Editing a minibinder against bacterial elongation factor G

The binder covers a surface of strands, helices and loops on bacterial translation elongation factor G, where an exposed strand edge lies among hydrophobic patches and charged side chains. The target sequence may represent just one domain of the protein.

Target sequence: MLREFKVGANVGKPQVAYRETIKSSSEAEGKYIRQTGGRGQYGHVEIKLEPLERGKGFEFENKIVGGIVPREYIPAIEAGMREALASGVVAGYPVVDMKATLVHGSYHEVDSSEMAFKIAGSMALKEAARKAHPVLLEPIMDVEIVTPEDYMGDVIGDIN

Starting minibinder, 63 residues: EEREPVYIDYDGRRYEFIVTFRPDERQLREDPEGRLVLTVPATLSFRGRSFPVTLVWTGYYNR

Structure prediction before any mutation:
Amino acid sequence: MLREFKVGANVGKPQVAYRETIKSSSEAEGKYIRQTGGRGQYGHVEIKLEPLERGKGFEFENKIVGGIVPREYIPAIEAGMREALASGVVAGYPVVDMKATLVHGSYHEVDSSEMAFKIAGSMALKEAARKAHPVLLEPIMDVEIVTPEDYMGDVIGDIN
Amino acid sequence: EEREPVYIDYDGRRYEFIVTFRPDERQLREDPEGRLVLTVPATLSFRGRSFPVTLVWTGYYNR
Repeated sequence: MLREFKVGANVGKPQVAYRETIKSSSEAEGKYIRQTGGRGQYGHVEIKLEPLERGKGFEFENKIVGGIVPREYIPAIEAGMREALASGVVAGYPVVDMKATLVHGSYHEVDSSEMAFKIAGSMALKEAARKAHPVLLEPIMDVEIVTPEDYMGDVIGDIN
Repeated sequence: EEREPVYIDYDGRRYEFIVTFRPDERQLREDPEGRLVLTVPATLSFRGRSFPVTLVWTGYYNR
């Protein structure tokens, strides 16, 4: 036989990590262009970012048309965005519950690379999240203690 | 191991217990709607007597 008890004080905070999210939609550009040695680096993306309801996590959509960003780079862009989310934009906690839509970009036939587009995706996501009214999410928890019903009464009864 | 006071209301009175638990025994679950359930096995102590309990936190991230 089990009974739940409400506790009226600090069993300590439950040690569930904080998170971050965004409160509004935004748009941002990520542009990583470098010249080093014999070959440059070129990655360029433009994204829209919008909040999602709690628990939805991160969603990515590619709306590029006309081959202006070759399909081979799309996975690298998404990977850069996902890595950027782990870093946070307010207090360093993972940013959750948003959708990023890749809407524009450009590439260079010689200088573009998966690494450059990964960096560009990361840059775009961070900038978009900073502009989207980011907030800290605190875990709000209630605590109960589960124990056999009669045991608590026996322990407390002994003090009388 | 961690030890913390907890106050339990029983039969119209409030009693102070000590709860002892290991943080690495925590298990967190989150459902698709964002509901959180965190459980940890613990020991509850009162005036030299101890017995096993389970601490259960339930909640959500405040949005």

All structures here are predictions, and each outcome is computed from the modelled interface rather than measured. Each mutant is made from the baseline, the best design so far, and compared with it. Edits always refer to binder residues.

1. Binder Phe51, on the fifth strand, rests against target Tyr151, Met152 and Val155. What does p.Phe51Ile do? The mutant is a better predicted binder and becomes the baseline. Isoleucine touches the same helical residues, so the contacts alone do not explain the gain. Its branched shape may fit this hydrophobic patch more comfortably than a flat ring.

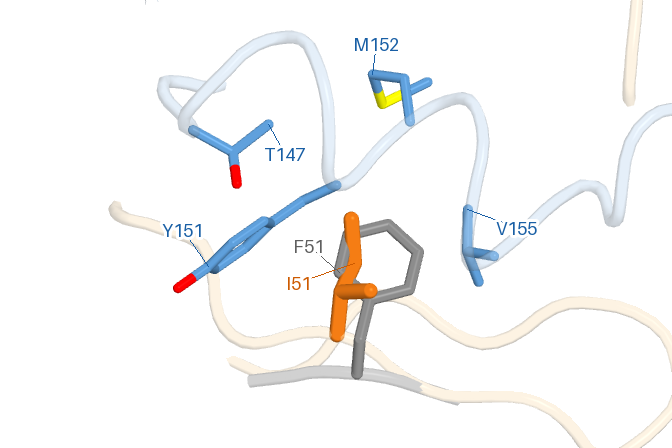
The p.Phe51Ile edit beside target Tyr151, Met152 and Val155, with the old side chain gray, the new one orange and target residues blue. In every panel, a dashed line is a polar contact in that particular model; some don't hold up in repeat predictions, and the text doesn't count them.

2. Binder Tyr61 lies against target Val16, Tyr18, Arg19, Leu137 and Pro139, with hydrogen bonds to Ala17 and Arg19. Binder Asn62 pairs its backbone with target Glu138. How do p.Tyr61Arg and p.Asn62Glu fare together? By the model, the mutant is far less likely to bind. The new arginine keeps the Ala17 bond but loses most of the ring's packing and brings positive charge near target Arg19. The glutamate loses the Glu138 pairing and bonds to target Arg54 instead. Either edit could be responsible.

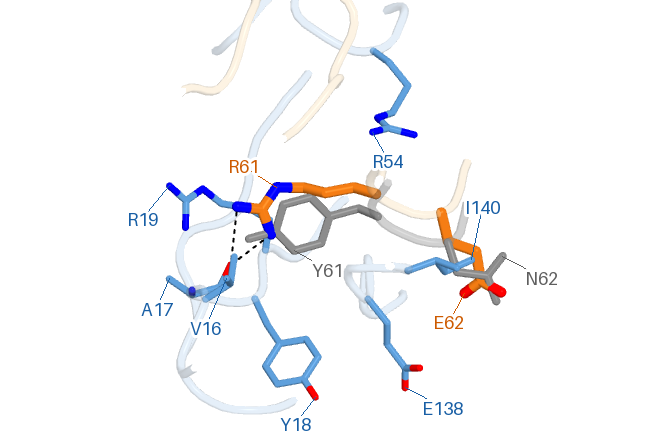
The p.Tyr61Arg and p.Asn62Glu edits, with target Val16 to Arg19, Arg54, Glu138 and Ile140.

3. Binder Tyr7, on the first strand, has no stable contact. The terminal Arg63 forms a salt bridge with target Asp97 but also sits against positively charged target Arg54. What follows from p.Tyr7Glu with p.Arg63Asp? The result is a better predicted binder, and both edits enter the baseline. Binder Glu7 only grazes the target, while Asp63 forms a salt bridge with target Lys23 and still touches Leu137. Relief of charge repulsion is a plausible reason, though neither edit is tested alone.

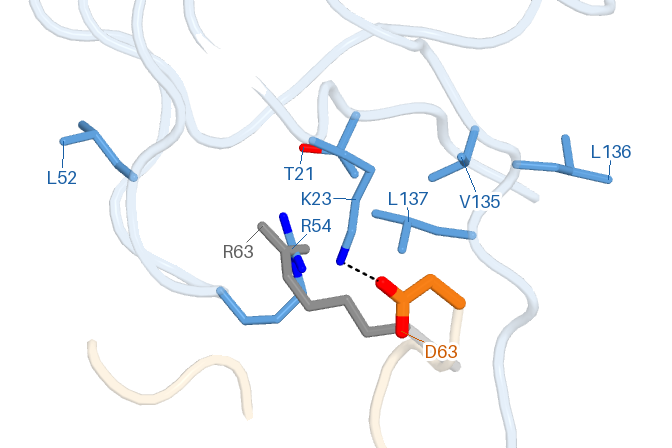
The p.Arg63Asp edit among target Lys23, Arg54 and Leu137.

4. Binder Glu30, on the third strand, forms a salt bridge with target Arg19. Binder Arg49 touches target Val155 and hydrogen-bonds to the backbone of Val155 and Ile156. What happens with p.Glu30Asp and p.Arg49Glu? The model makes this mutant less likely to bind. Aspartate keeps the charge but loses the bridge, perhaps for lack of reach. Binder Glu49 still touches Val155, but its side chain cannot donate hydrogen bonds as arginine does. Both losses may contribute.

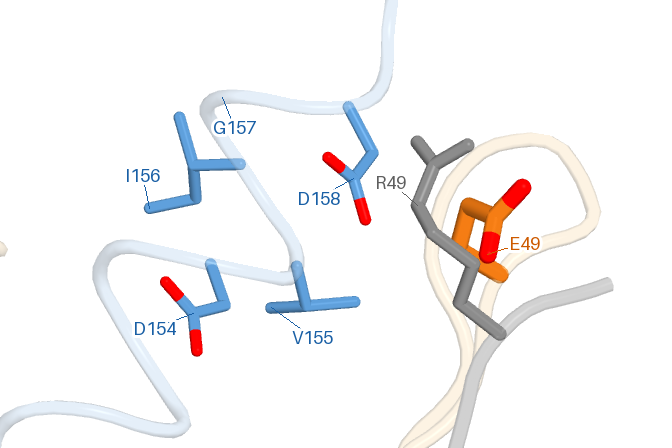
The p.Arg49Glu edit beside target Asp154 to Asp158.

5. Binder Tyr60, on the fifth strand, pairs its backbone with target Ile140 and lays its ring against that residue. What is the effect of p.Tyr60Arg? It gives a poorer predicted binder. The backbone pairing survives but the side-chain packing goes, suggesting that the ring provides useful hydrophobic cover in this baseline.

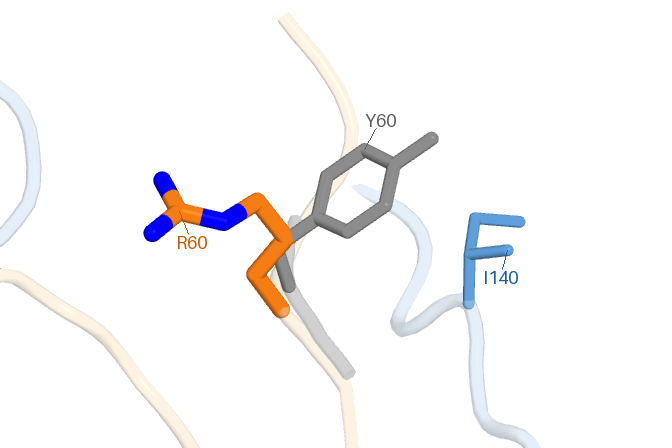
The p.Tyr60Arg edit next to target Ile140.

6. Binder Val19, on the second strand, only brushes target Val11. Does p.Val19Leu change the prediction? The mutant is about as likely to bind, by the model, and the baseline stays. The longer leucine reaches target Ile145, but other contacts come and go, perhaps cancelling any benefit.

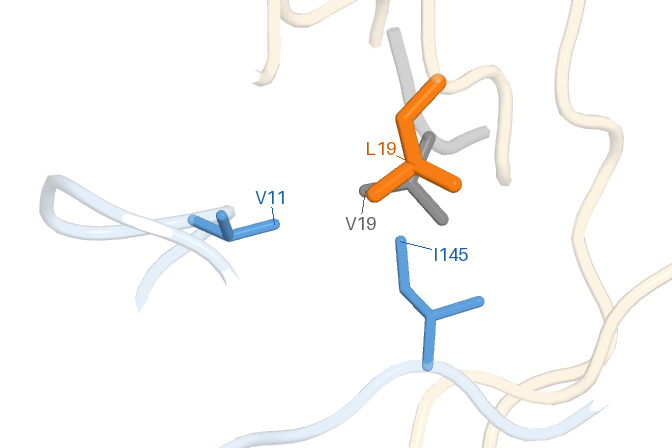
The p.Val19Leu edit with target Val11 and Ile145.

7. Binder Tyr10, on the first strand, nestles against target Phe5, Met152 and Ile156, while binder Glu30 pairs with target Arg19. What comes of p.Tyr10Leu plus p.Glu30Gly? This is a much poorer predicted binder. Leucine keeps the tyrosine's partners, though it may cover them less fully. Glycine loses the salt bridge and, being flexible, may loosen its strand. The two effects cannot be separated here.

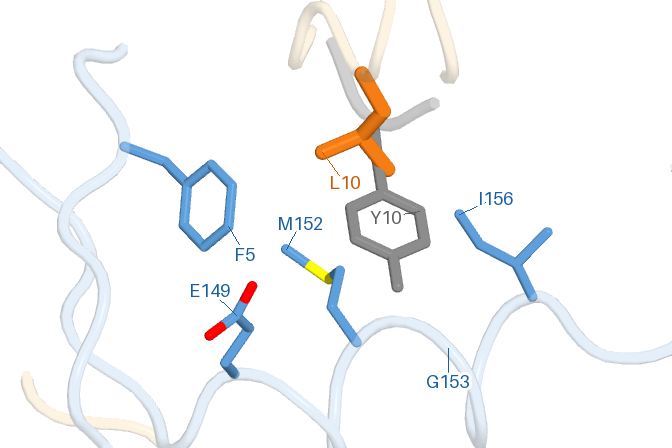
The p.Tyr10Leu edit near target Phe5, Met152 and Ile156.

8. Binder Asp31 skims target Gly55, binder Ile51 touches target Tyr151 and Val155, and binder Asp63 bridges to target Lys23. How does a mutant with p.Asp31Ala, p.Ile51Val and p.Asp63Ser compare? By the model, it is less likely to bind. Alanine makes no lasting contact, valine meets the same partners with a smaller side chain, and serine keeps only glancing contacts. The lost salt bridge or thinner packing could account for the decline.

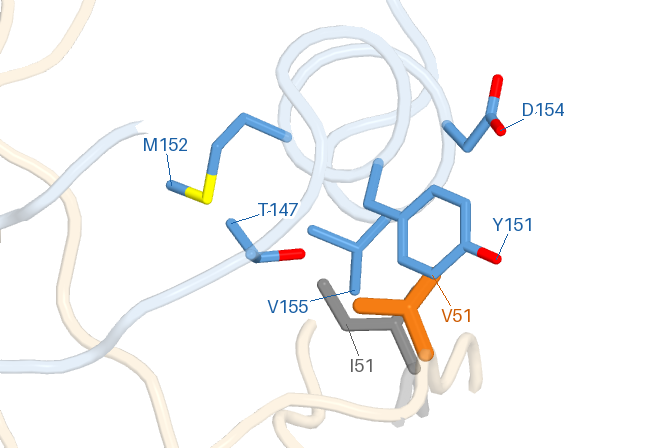
The p.Ile51Val edit beside target Tyr151, Met152 and Val155.

9. Binder Glu30 offers its negative charge to target Arg19. What does p.Glu30Ile do on its own? Predicted binding is poorer. Isoleucine finds no stable partner on the target. This single edit supports the inference that glutamate's charge and reach are useful, which also fits the mutants carrying aspartate or glycine here.

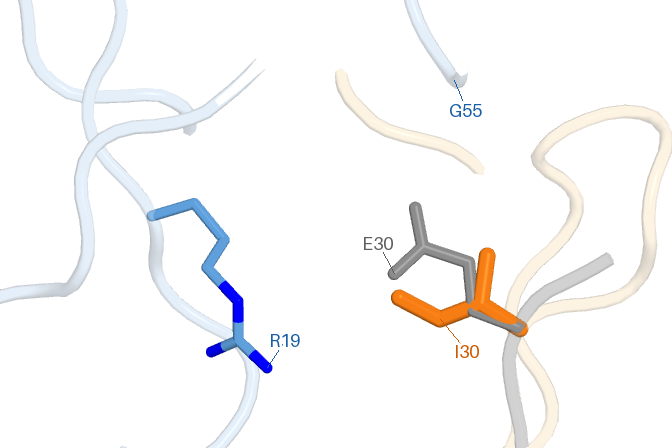
The p.Glu30Ile edit with target Arg19 and Gly55.

10. Binder Trp57, on the fifth strand, sits among target Val11, Gln15, Met141 and Val143. How does p.Trp57Lys fare? The mutant is less likely to bind, according to the model. Lysine still touches Met141 and Val143 and adds hydrogen bonds to the backbone of target Gly12 and Pro14. These apparently do not repay the cost of placing a charge in a largely hydrophobic pocket.

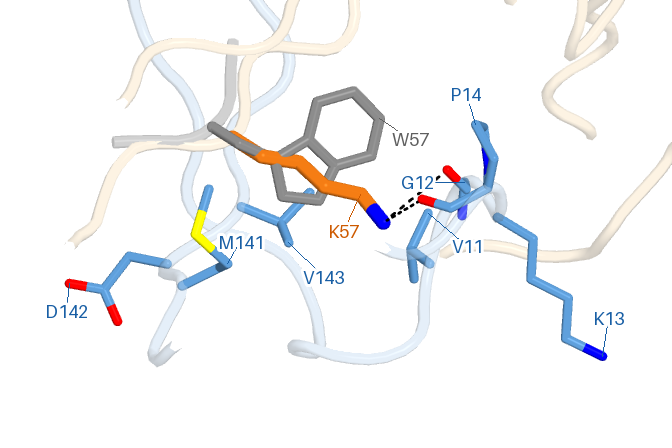
The p.Trp57Lys edit among target Val11 to Pro14 and Met141 to Val143.

11. Binder Val56 pairs its backbone with target Glu144 and touches Val146. What changes with p.Val56Thr? Predicted binding is essentially unchanged, so the baseline stands. Threonine loses the Val146 contact but keeps the pairing. Both residues are beta-branched and suit a strand, which may matter more here than hydrophobicity.

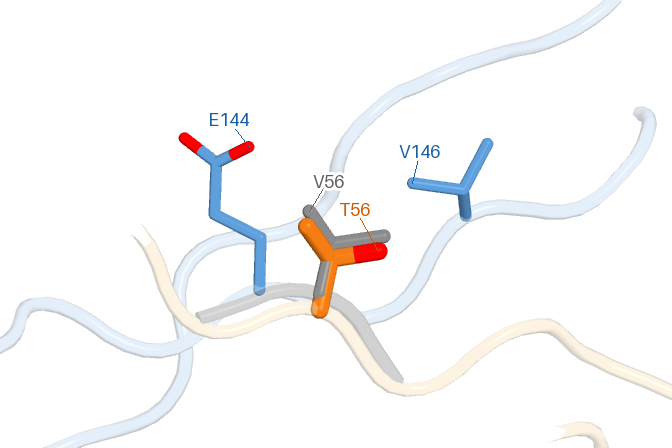
The p.Val56Thr edit opposite target Glu144 and Val146.

12. Binder Leu38, on the fourth strand, touches target Gln15 and Val16. Binder Pro52 rests on target Tyr151 and makes a backbone hydrogen bond to Thr147. What results from p.Leu38Tyr with p.Pro52Leu? The pair yields a far poorer predicted binder. The new tyrosine meets target Pro14 and Met141 and bonds to the Gln15 backbone, while binder Leu52 loses the Thr147 bond and only grazes its partners. Crowding by the ring or loss of proline's rigid shape may be to blame.

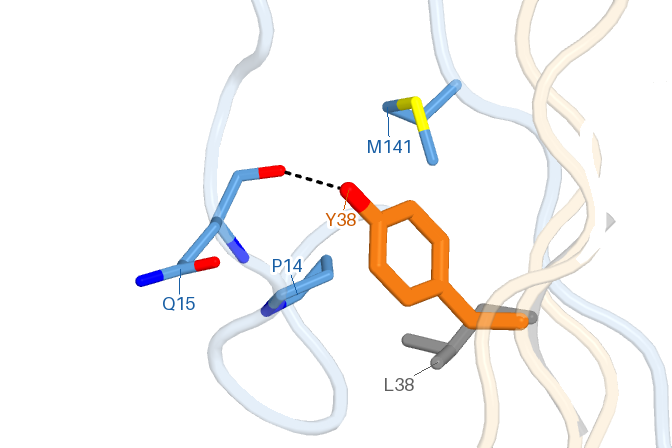
The p.Leu38Tyr edit with target Pro14, Gln15 and Met141, the old binder laid onto the new pose.

13. Binder Phe46 touches target Ile156, binder Trp57 occupies the pocket by target Met141 and Val143, and binder Asn62 pairs with target Glu138. What do p.Phe46Gly, p.Trp57Val and p.Asn62Trp do together? The mutant is much less likely to bind, by the model, which finds no reliable placement for it. New contacts therefore cannot be read. Removing two large hydrophobic side chains may undermine the interface or the fold, but no single edit can be blamed.

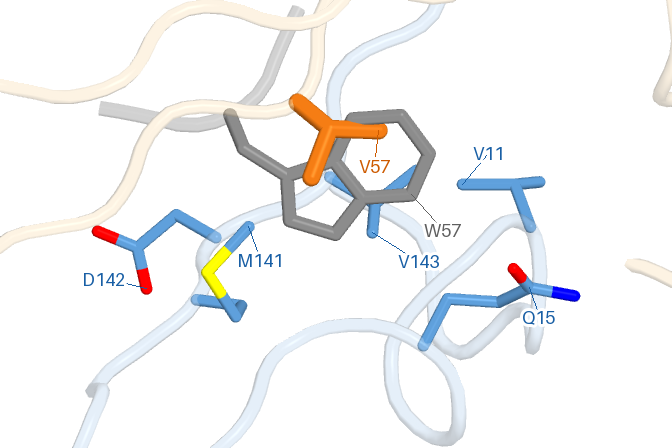
The p.Trp57Val edit with target Val11, Gln15 and Met141 to Val143.

14. Binder Arg13, on the second strand, touches Asn160 at the end of the target chain. What is the effect of p.Arg13Gln? The mutant is an equally good predicted binder, or nearly so, and the baseline is kept. Glutamine makes no persistent contact, so this peripheral interaction probably contributes little.

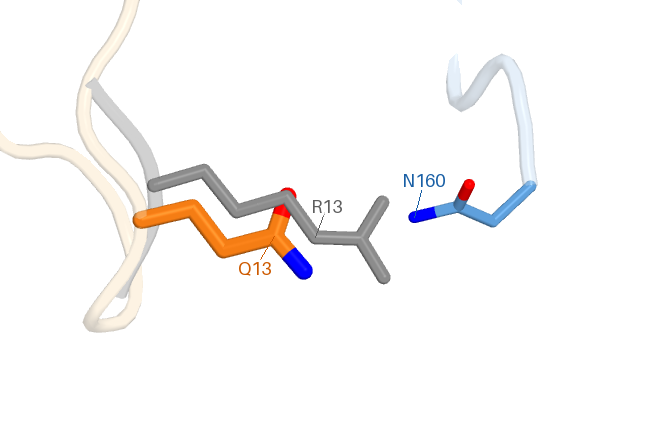
The p.Arg13Gln edit near target Asn160.

15. On the binder's fourth strand, Leu36 touches target Met141, and Leu38 touches target Gln15 and Val16. How do p.Leu36Tyr and p.Leu38Ile compare with the baseline? Together they make binding far less likely, by the model. The tyrosine reaches target Val16, Pro139 and Met141 and bonds to the Ile140 backbone, while the isoleucine shifts to Pro14. Binder Phe21 and Arg26 lose their contacts with target Gln15. The altered shapes may force a less favorable fit despite the added contacts.

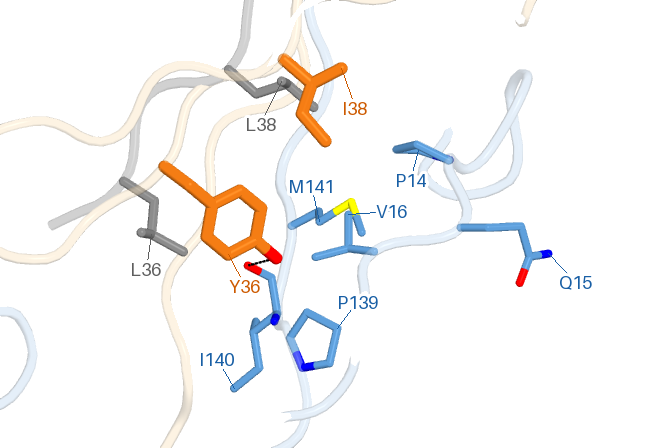
The p.Leu36Tyr and p.Leu38Ile edits with target Pro14 to Val16 and Pro139 to Met141.

16. Binder Leu38 lies against target Gln15 and Val16. What does p.Leu38Phe do alone? A poorer predicted binder results. The ring spreads over target Pro14, Val16, Ala17 and Met141, but the bridge from binder Glu30 to target Arg19 disappears. Since the tyrosine and isoleucine mutants also fall behind, albeit with other edits, this site may favor leucine's particular shape.

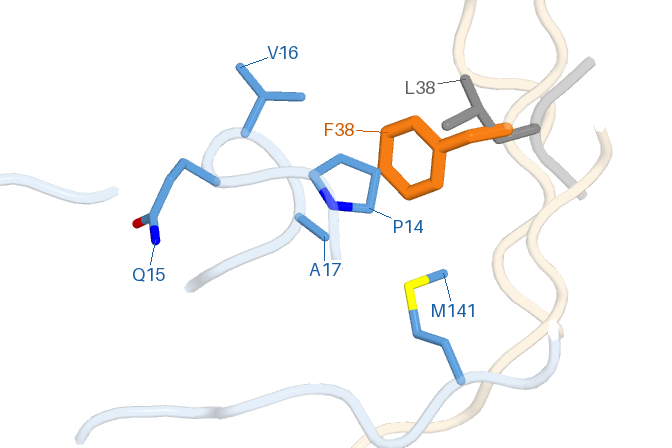
The p.Leu38Phe edit beside target Pro14 to Ala17 and Met141.

17. Binder Val19 brushes target Val11, binder Trp57 sits in the pocket by target Met141 and Val143, and binder Tyr60 covers target Ile140. What comes of combining p.Val19Leu, p.Trp57Met and p.Tyr60Arg? By the model, the mutant is more likely to bind, and all three edits join the baseline. Methionine fits against target Pro14, Met141 and Val143, leucine makes only light contacts, and arginine keeps the backbone pairing. Binder Glu25 replaces Glu30 as the partner of target Arg19. Alone, the leucine edit is neutral and the arginine edit unfavorable, so a better fit by flexible, uncharged methionine is a reasonable guess. It is never isolated, however, and the edits may depend on one another.

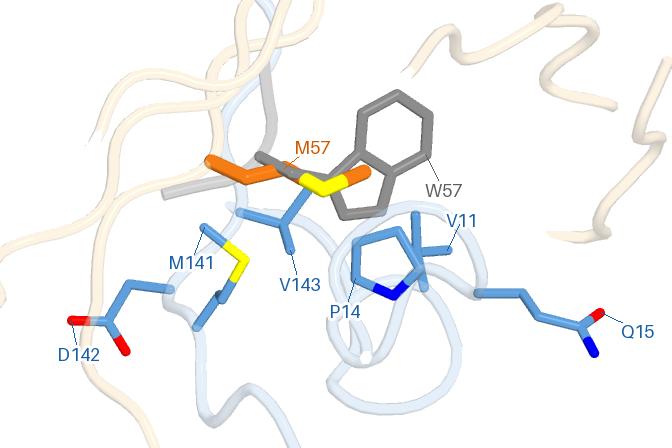
The p.Trp57Met edit among target Val11, Pro14, Met141 and Val143.

18. Binder Glu4 and Phe21, on the first and second strands, both touch target Val11. What happens with p.Glu4Val and p.Phe21Leu? This mutant is a poorer predicted binder. Valine keeps the contact, but leucine only skims target Val11 and Gln15. The salt bridge to target Arg19 also passes from binder Glu25 back to Glu30. Loss of the ring's packing is one possible cause, though the edits are not separated.

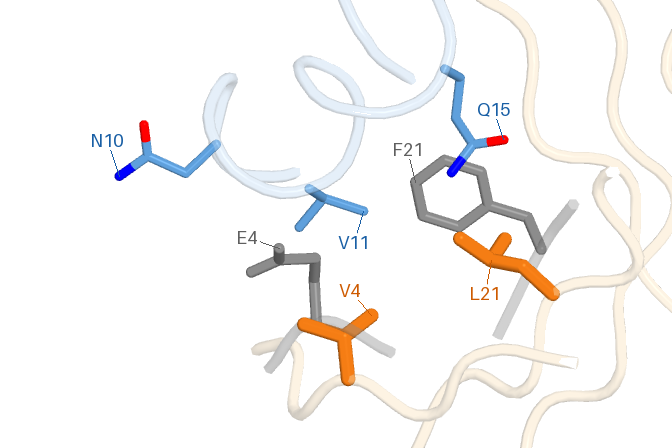
The p.Glu4Val and p.Phe21Leu edits with target Asn10, Val11 and Gln15.

The best design overall is mutant 17, a far better predicted binder than the start, with a confidently modelled interface. It carries p.Tyr7Glu, p.Val19Leu, p.Phe51Ile, p.Trp57Met, p.Tyr60Arg and p.Arg63Asp.

Its sequence: EEREPVEIDYDGRRYEFILTFRPDERQLREDPEGRLVLTVPATLSFRGRSIPVTLVMTGRYND

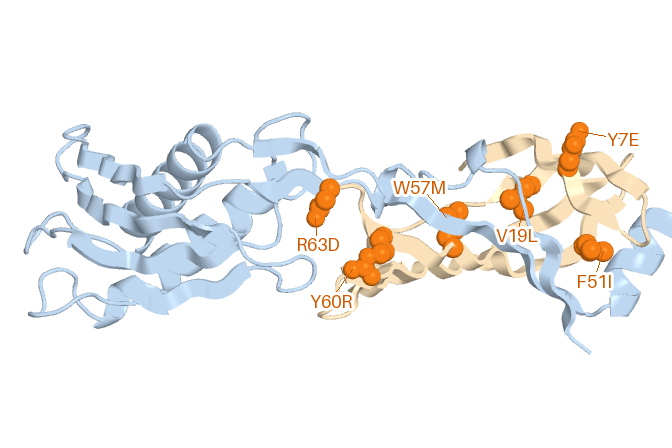
The whole final complex, with the target pale blue, the binder pale orange and side chains that differ from the start as orange spheres.

The predictions favor a binder that pairs with the target's exposed strand. Binder residues 54, 56, 58, 60 and 62 make backbone hydrogen bonds to target Val146, Glu144, Asp142, Ile140 and Glu138, and binder Pro52 adds one to Thr147. Position 56 accepts either valine or threonine.

Around this pairing, the predictions favor hydrophobic side chains of matching shape. Isoleucine suits binder position 51, against the target helix bearing Tyr151, Met152 and Val155, while binder Tyr10, Phe17 and Phe46 cover target Ile156 and its neighbors. Position 57 appears to need a sizeable uncharged residue, methionine or tryptophan, against target Met141 and Val143. The best design also keeps leucines at 36 and 38, Phe21 against target Val11, and Tyr61 between target Arg19 and Pro139. Near the target's positive charges, the predictions lean toward acids: glutamate at binder position 25 or 30 for Arg19, and aspartate at 63 for Lys23 or Arg54.

They weigh against lysine at 57, rings at 38 and removing the acid at 30. With less certainty, because those edits come in combination, they also discourage arginine at 61 and stripping large hydrophobic side chains from the interface. Extra contacts alone do not make a better predicted binder, and an edit that is unfavorable by itself, such as arginine at 60, can still belong to a favorable combination.